Interviewer: The target is 1,4-dihydroxy-6-naphthoate synthase from Marininema halotolerans: MIYDELYCKLFVDANIDFDQLVNIITKKTNGKKGFFGSITTNCCDMSLMTNDDYNCIKKHTKGKGSFLYFRYFLEIDPVESCAQATYIDEIGKLLQSLDSSGFRAVAACDFEEELPNQGFFL

The starting nanobody, numbered sequentially along its chain, is: QVQLVEYGGGSVQAGGYLRLSCVASGSSRKIFYMGWYRQAPGKERELVASIFSNGSTYYADSVKGRFTISRDNAKNTVYLQMNSLKPEDTAVYYCAAYPTGRDSYLYWGQGTQVTVSS

Predicted complex (target, then binder):
Amino acid sequence: MIYDELYCKLFVDANIDFDQLVNIITKKTNGKKGFFGSITTNCCDMSLMTNDDYNCIKKHTKGKGSFLYFRYFLEIDPVESCAQATYIDEIGKLLQSLDSSGFRAVAACDFEEELPNQGFFL
Amino acid sequence: QVQLVEYGGGSVQAGGYLRLSCVASGSSRKIFYMGWYRQAPGKERELVASIFSNGSTYYADSVKGRFTISRDNAKNTVYLQMNSLKPEDTAVYYCAAYPTGRDSYLYWGQGTQVTVSS
């Protein structure tokens, strides 16, 4: 499948500090850490952001809408020269790796059907 | 920009039914999440039911078994079938939608009044 938009907003439920999460994601992806939450991998340009809508109560409510209140999200775009399938595969591996470390994560993107659990690791 | 318009509100007797619809327009982006929320006078807005693009649904305990959420992706429309209505269901019902894409946020409709009389 060819997608017109490859931007992915990956919400992460983590109670650790911003810099700690940047370091964890950098190690999990074998990426290169930049400034201000920037992480670059073979196929992904990522920026970790604090979520202005963060709500420590609403992130625990029942329902899959709780992800809107997670503390962080990554903004992810493909590296210029990377094949779409490899880019999507890297995001899928990141989701699985975050899940294995106990971080809930949800990927909001147009290619959710290509991702494990359709991007829902709650 | 996404615009949301709710339809189907009104007044019914307890035990009755209503069907709400919400039409999303103004974006070619996938609508990742759609939900129905309600707010009674003097109360906080609460999630009633939600549905994701993959078909996953959620219902608040107070409406489970009585309300059904569904969506028609071709029409960018979400529906809320409300059966066995109670006076406690009286509220303004709001549609919400979260499209994919950069700078996305939760969009809200203007709301539709539902009134359930004893």
């Amino acid at each position: 499948m060819i997608y017109d938009e490859l931007y992915c907003k990956l919400f992460v439920d983590a109670n650790i500090d911003f810099d700690q999460l940047v370091n964890i994601i950098t190690k999990k992806t074998n990426g290169k850490k930049g400034f201000f939450g920037s992480i670059t991998t073979n196929c992904c340009d990522m920026s970790l952001m604090t979520n202005d809508d963060y709500n420590c109560i609403k992130k625990h409510t029942k329902g899959k809408g709780s992800f809107l209140y997670f503390r962080y999200f990554l903004e992810i775009d493909p590296v210029e020269s990377c094949a779409q399938a490899t880019y999507i595969d890297e995001i899928g591996k990141l989701l699985q790796s975050l899940d294995s470390s106990g971080f809930r994560a949800v990927a909001a993107c147009d290619f959710e059907e290509e991702l494990p659990n359709q991007g829902f690791f709650l | 920009q996404v615009q949301l318009v709710e339809y189907g509100g009104g007044s019914v007797q307890a035990g009755g039914y209503l069907r709400l619809s919400c039409v999303a327009s103004g974006s070619s982006r996938k609508i990742f999440y759609m939900g129905w929320y309600r707010q009674a006078p003097g109360k906080e807005r609460e999630l009633v039911a939600s549905i994701f693009s993959n078909g996953s649904t959620y219902y608040a305990d107070s409406v489970k078994g009585r309300f059904t959420i569904s969506r028609d992706n071709a029409k960018n429309t979400v529906y809320l079938q409300m059966n066995s209505l109670k006076p406690e269901d009286t509220a303004v019902y709001y549609c919400a939608a979260y499209p994919t894409g950069r700078d996305s946020y939760l969009y809200w409709g203007q709301g539709t009044q539902v009134t359930v009389s004893s």

Designer: Every structure and change in binding here comes from a computer model judging predicted interfaces, not from measurement.

Interviewer: The first step is F52→L/Y58→D in CDR2. F52 rests against target K64, F67 and F120, and Y58 against target K62 and G63. What happens?

Designer: The pair is predicted to be beneficial and becomes the current lead. L52 keeps K64 and F120, while D58 lies along G63 and K64. An acid plausibly suits this lysine-bearing loop, though either swap could be responsible.

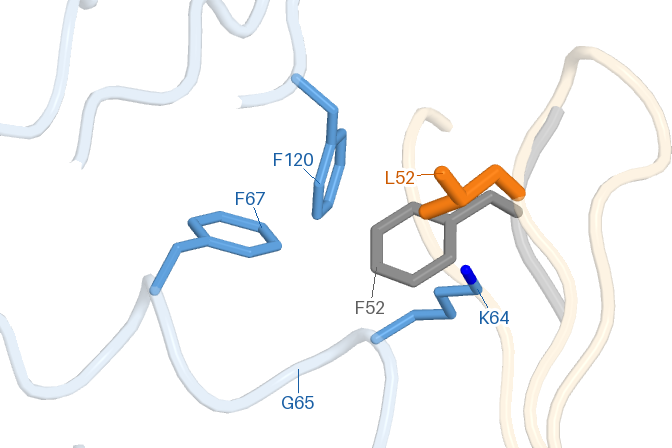
F52→L beside target K64, F67 and F120, with the old side chain gray, the new one orange and target residues blue, as in all close-ups. Each close-up shows one of several predicted models, with close polar atoms joined by dashes; only those that persist from model to model count as bonds in the text.

Interviewer: Next is D58→S/L106→Y. D58 touches target G63 and K64, and L106, in CDR3, touches target L68.

Designer: That gives a large predicted loss. Both replacements keep those neighbors, but binder R102 loses its salt bridge to target E75. Removing the negative charge near K64 may contribute.

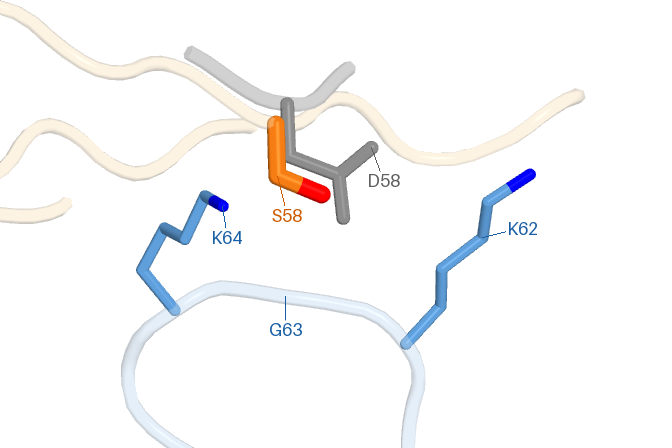
D58→S with target K62, G63 and K64.

Interviewer: What about F32→H/L52→F? In CDR1, F32 nestles among target F67, V106, A107, A108, E112 and F120, while L52 meets K64 and F120.

Designer: It comes out far behind in the prediction. H32 hydrogen-bonds to E112 but leaves V106 and A107, and F52 regains F67. Polar histidine probably fits this greasy patch poorly, and the step also undoes a swap in the current lead.

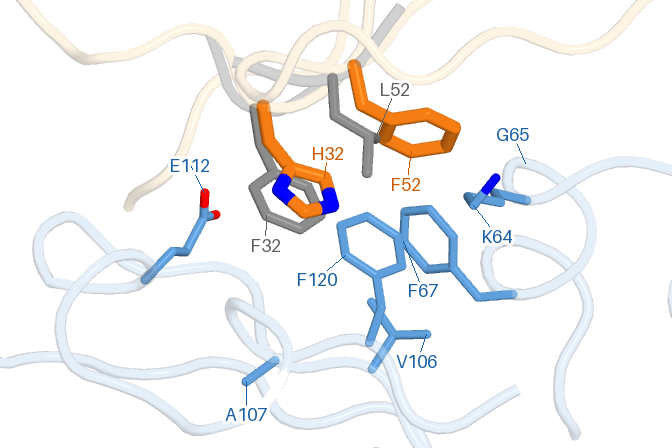
F32→H/L52→F with target K64, F67, V106, E112 and F120.

Interviewer: Then D58→N/Y98→S. D58 borders target G63 and K64. Y98, in CDR3, hydrogen-bonds to target K9 and leans on F11 and L68.

Designer: The predicted loss is large, and the model cannot place the binder reliably, so there are no new contacts to interpret. Losing a large ring and a charge together may be too much.

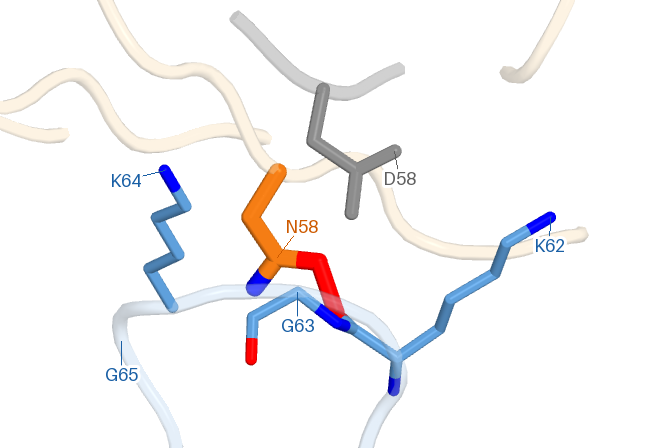
D58→N with target K62, G63, K64 and G65.

Interviewer: How about Y33→H/S50→G? Y33, in CDR1, covers target K64 and G65, and S50, in CDR2, hydrogen-bonds to that lysine's backbone.

Designer: It is predicted to be strongly deleterious. H33 shifts to target L68, and G50, with no side chain, makes no lasting contact. Both swaps likely loosen the hold on the K64 loop.

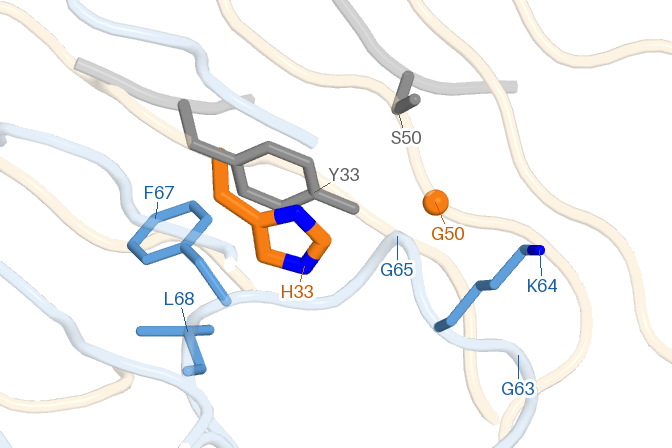
Y33→H/S50→G with target K64, G65, F67 and L68.

Interviewer: Now D58→T/L106→I, where D58 adjoins target G63 and K64, and L106 meets target L68.

Designer: This falls far behind in the prediction. I106 still reaches L68, but T58 keeps only G63. Every step that removes the aspartate has lost so far, which suggests its charge matters, although a second swap always accompanies it.

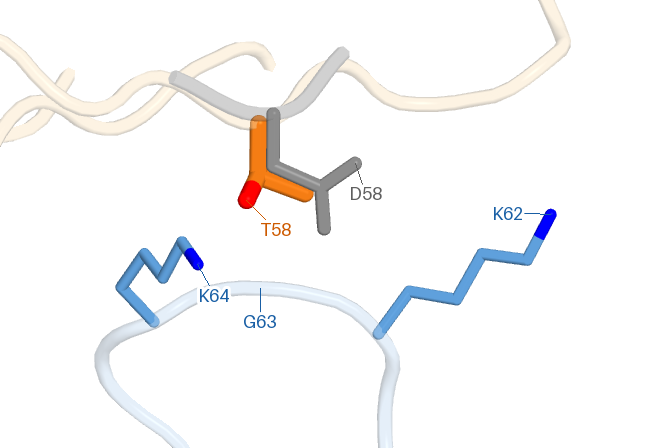
D58→T with target K62, G63 and K64.

Interviewer: And R29→F/R102→L? R29, in CDR1, touches target E5 and forms a salt bridge with D110. R102, in CDR3, lies against target Y7 and pairs with E75 and D77.

Designer: A large predicted loss follows. F29 finds no stable partner, and L102 keeps only Y7. Hydrophobic side chains cannot replace the charge pairing that these acidic patches appear to need.

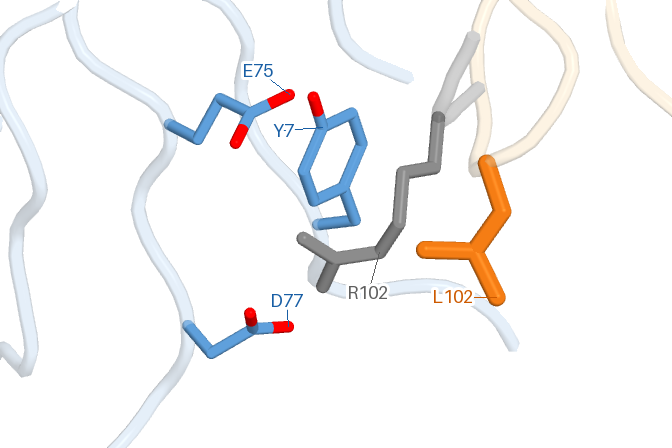
R102→L with target Y7, E75 and D77.

Interviewer: Next comes T57→D/Y98→I. T57, in CDR2, only grazes target K64, while Y98 engages target K9, F11 and L68.

Designer: The prediction puts it far behind. D57 stays marginal. I98 touches F67 and L68 but gives up F11 and the K9 hydrogen bond, and binder R102 loses target E75. Isoleucine seems too short to span the tyrosine's site.

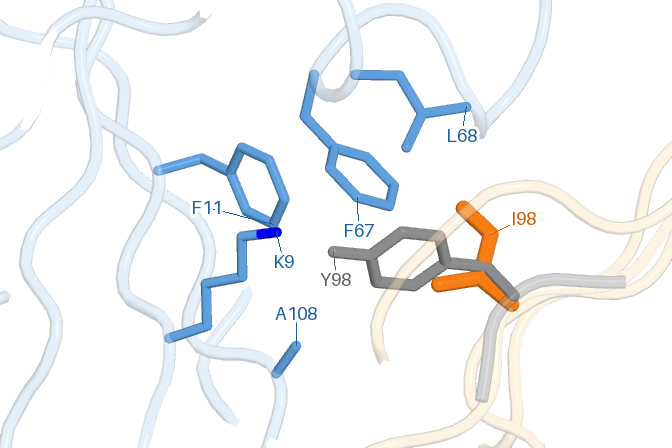
Y98→I with target K9, F11, F67, L68 and A108.

Interviewer: What does N54→I/L106→R do? N54, in CDR2, hydrogen-bonds to target Q118, and L106 sits against target L68.

Designer: It is predicted to be deleterious. I54 touches E112 and Q118 but has no polar side chain to bond with them. R106 keeps L68 and adds a hydrogen bond to target Y69, which apparently does not compensate.

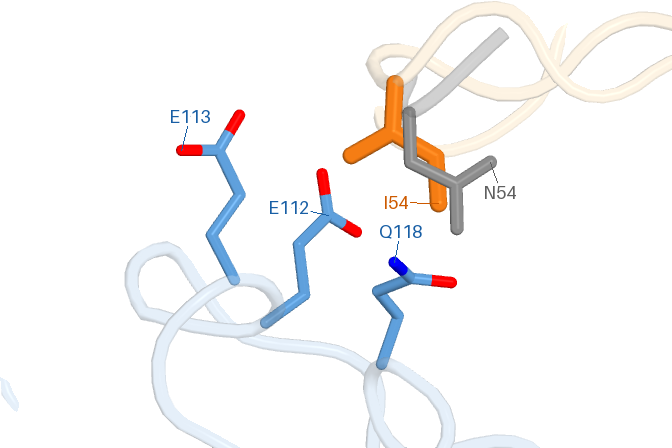
N54→I with target E112, E113 and Q118.

Interviewer: Consider Y33→R/S104→K. Y33 lies over target K64 and G65, and the backbone of S104, in CDR3, hydrogen-bonds to target K9.

Designer: The result is a large predicted loss, with no trustworthy placement of the binder. Each swap puts positive charge near a target lysine, so repulsion is possible, but no contacts can confirm it.

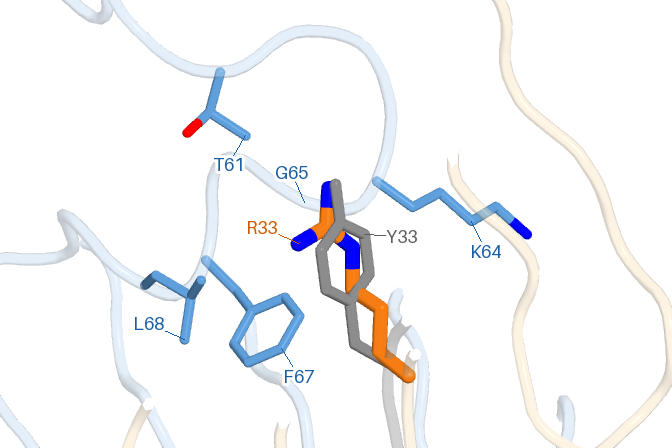
Y33→R with target K64, G65, F67 and L68.

Interviewer: Then S53→R/T57→S, both in CDR2. S53 hydrogen-bonds to target E112, and T57 just brushes target K64.

Designer: This comes out ahead in the prediction and becomes the current lead. R53 forms salt bridges with E112 and E113, taking them over from binder K30, and hydrogen-bonds to the backbone of target D110. S57 remains peripheral, so the arginine is the likelier cause, though it is not tested alone.

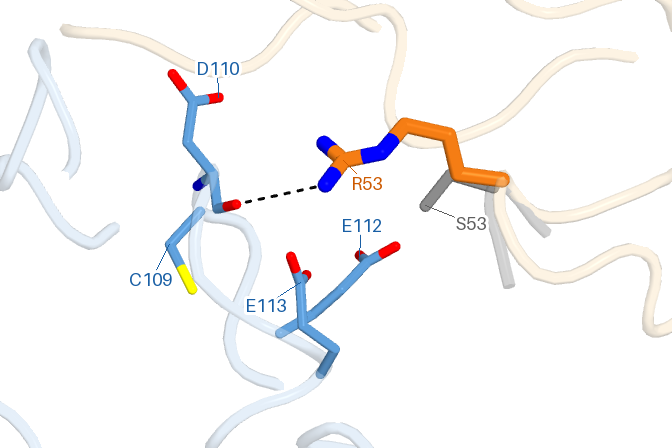
S53→R with target C109, D110, E112 and E113.

Interviewer: What of N54→T/Y98→N? N54 bonds to target Q118, and Y98 bonds to target K9 while contacting F11 and L68.

Designer: They are predicted to be strongly deleterious. T54 touches E112 and Q118 without the hydrogen bond, and N98 retains only L68. Polarity alone seems unable to replace the reach of an aromatic ring at 98.

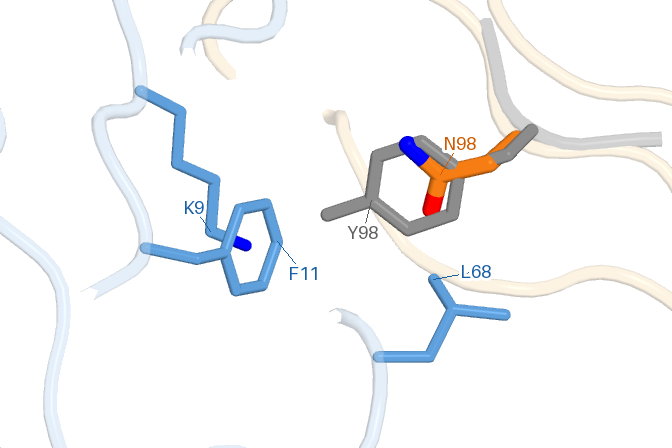
Y98→N with target K9, F11 and L68.

Interviewer: Next, K30→A/R102→N. K30, in CDR1, lies against target D110, while R102 contacts target Y7, E75 and D77.

Designer: The predicted loss is large. A30 hardly reaches D110, N102 keeps Y7 without the salt bridges, and binder R53 loses target E113. Stripping positive charge from this acidic surface again looks costly.

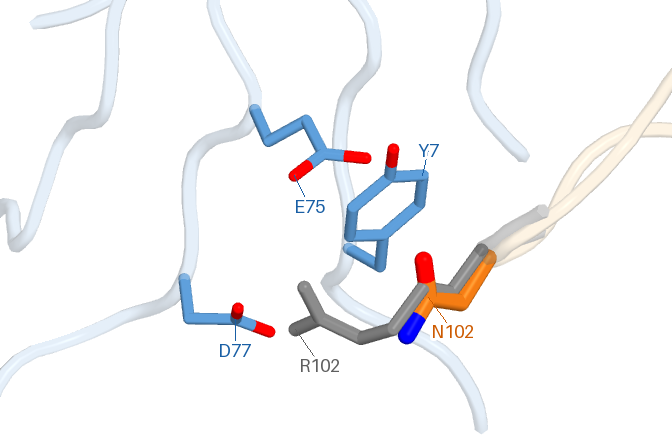
R102→N with target Y7, E75 and D77.

Interviewer: How does L52→V/S56→Y fare? L52 touches target K64 and F120, and S56, also in CDR2, hydrogen-bonds to K64.

Designer: It comes out behind in the prediction. V52 keeps both neighbors, but Y56 touches K64 without the hydrogen bond, and binder D58 loses a salt bridge to that lysine. The bulky ring may disturb the polar contacts around it.

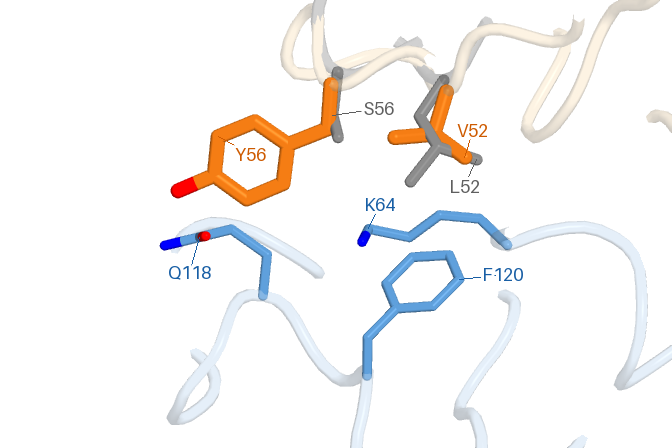
L52→V/S56→Y with target K64, Q118 and F120.

Interviewer: Now F32→L/Y105→R. F32 sits among target F67, V106, A107, A108, E112 and F120. Y105, in CDR3, has no consistent target contact.

Designer: That is a predicted gain, and it becomes the current lead. L32 keeps F67, A108 and F120, while R105 also stays off the target. Binder K30 regains salt bridges with E112 and E113, but binder R53, D58 and D61 lose theirs to target E113, K64 and K62, respectively. Leucine preserves the hydrophobic character, yet the contacts do not clearly explain the gain.

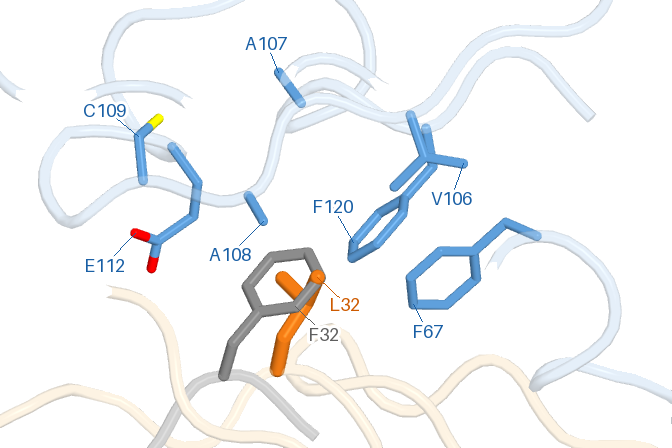
F32→L with target F67, V106, A108, E112 and F120.

Interviewer: And R29→K/I51→P? R29 pairs with target D4 and D110 and touches E5, while I51, in CDR2, skims target K64.

Designer: It lands far behind in the prediction. K29 holds no lasting contact despite its charge. P51 gains a backbone hydrogen bond with K64, but binder L52 loses target F120. Arginine's longer reach may matter, and proline may distort CDR2.

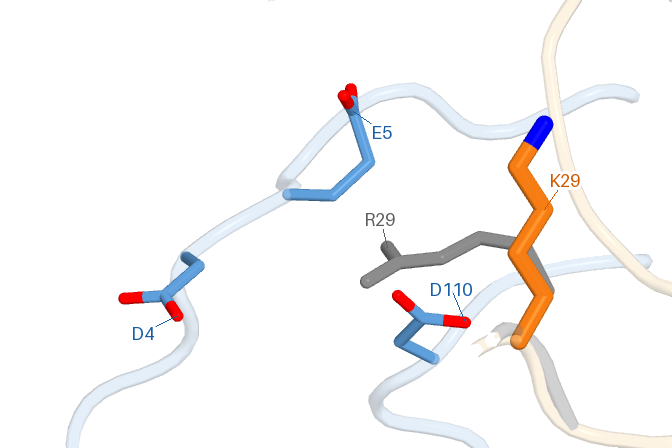
R29→K with target D4, E5 and D110.

Interviewer: Next is S50→D/Y98→W. S50 bonds to the backbone of target K64, and Y98 engages target K9, F11 and L68.

Designer: This is predicted to be neutral, so the current lead stays. D50 keeps the backbone bond and adds G63. W98 loses the hydrogen bond to K9 but lies against K9, F11, L68 and A108. Binder K30 loses its bridges to target E112 and E113. A large aromatic seems tolerated at 98, with gains and losses perhaps cancelling.

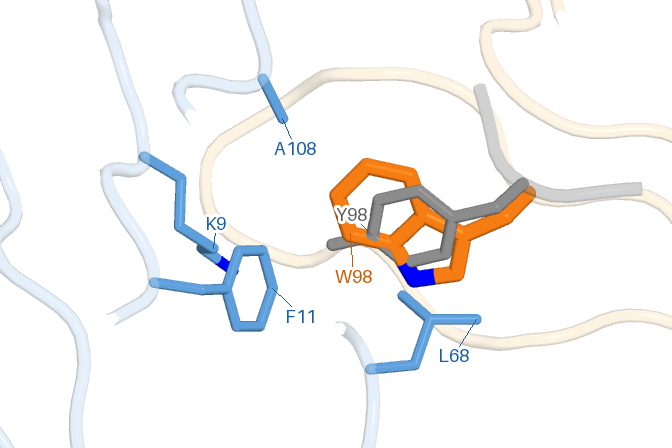
Y98→W with target K9, F11, L68 and A108.

Interviewer: What about L52→F/S57→P? L52 contacts target K64 and F120, and S57 is at the fringe of K64.

Designer: The pair is predicted to be strongly deleterious. F52 adds target F67 and L122, and P57 stays marginal, while binder K30 loses target E112 and framework L47 loses target K62. The ring or the rigid proline may shift the binder's seating.

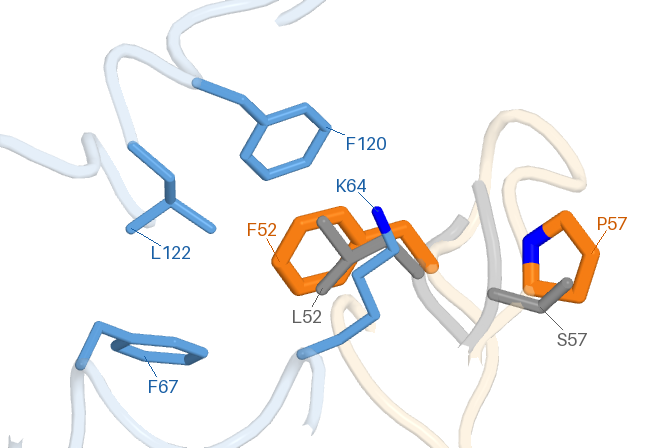
L52→F/S57→P with target K64, F67, F120 and L122.

Interviewer: Then L52→Y/T100→V. L52 meets target K64 and F120. T100, in CDR3, touches target A108 and C109 and hydrogen-bonds to D110.

Designer: The prediction shows a large loss. Y52 adds F67, L122 and a bond to the K64 backbone. V100 keeps A108 and C109 but lacks the hydroxyl for D110. That missing bond may hurt, and extra aromatic contact at 52 again fails to rescue a step.

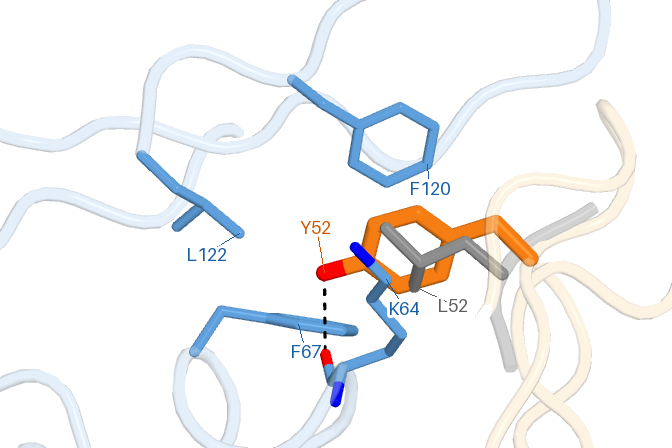
L52→Y with target K64, F67, F120 and L122.

Interviewer: Which design is best overall?

Designer: The current lead, carrying F32→L/F52→L/S53→R/T57→S/Y58→D/Y105→R. It comes out far ahead of the start in the prediction, with a confidently modelled interface. Its sequence is: QVQLVEYGGGSVQAGGYLRLSCVASGSSRKILYMGWYRQAPGKERELVASILRNGSSDYADSVKGRFTISRDNAKNTVYLQMNSLKPEDTAVYYCAAYPTGRDSRLYWGQGTQVTVSS

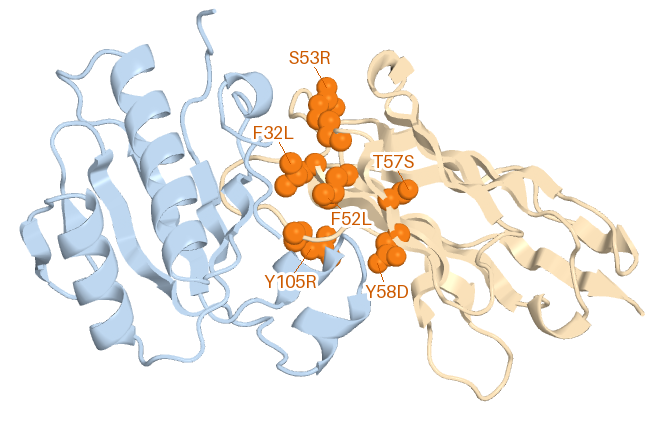
The final complex, with the target pale blue, the binder pale orange and side chains that differ from the start as orange spheres.

Interviewer: What does this target want from a binder?

Designer: The predictions favor positive charge facing its acids: binder R29 at D4 and D110, K30 and R53 around E112 and E113, and R102 at D77. They favor leucines at binder 32 and 52 against target F120, and a large aromatic at binder 98 over target F11 and L68, with binder L106 alongside. Around target K64, they favor binder Y33, small hydrogen-bonding residues at 50 and 56, and aspartate at 58. Binder N54 and T100 supply hydrogen bonds to target Q118 and D110.

Because the swaps come in pairs, each single preference is an inference. Still, the predictions argue against removing those charges or hydrogen bonds, shrinking 98, putting histidine at 32, returning an aromatic to 52, adding proline to CDR2, or placing positive charge at 33 and 104, beside the target's lysines.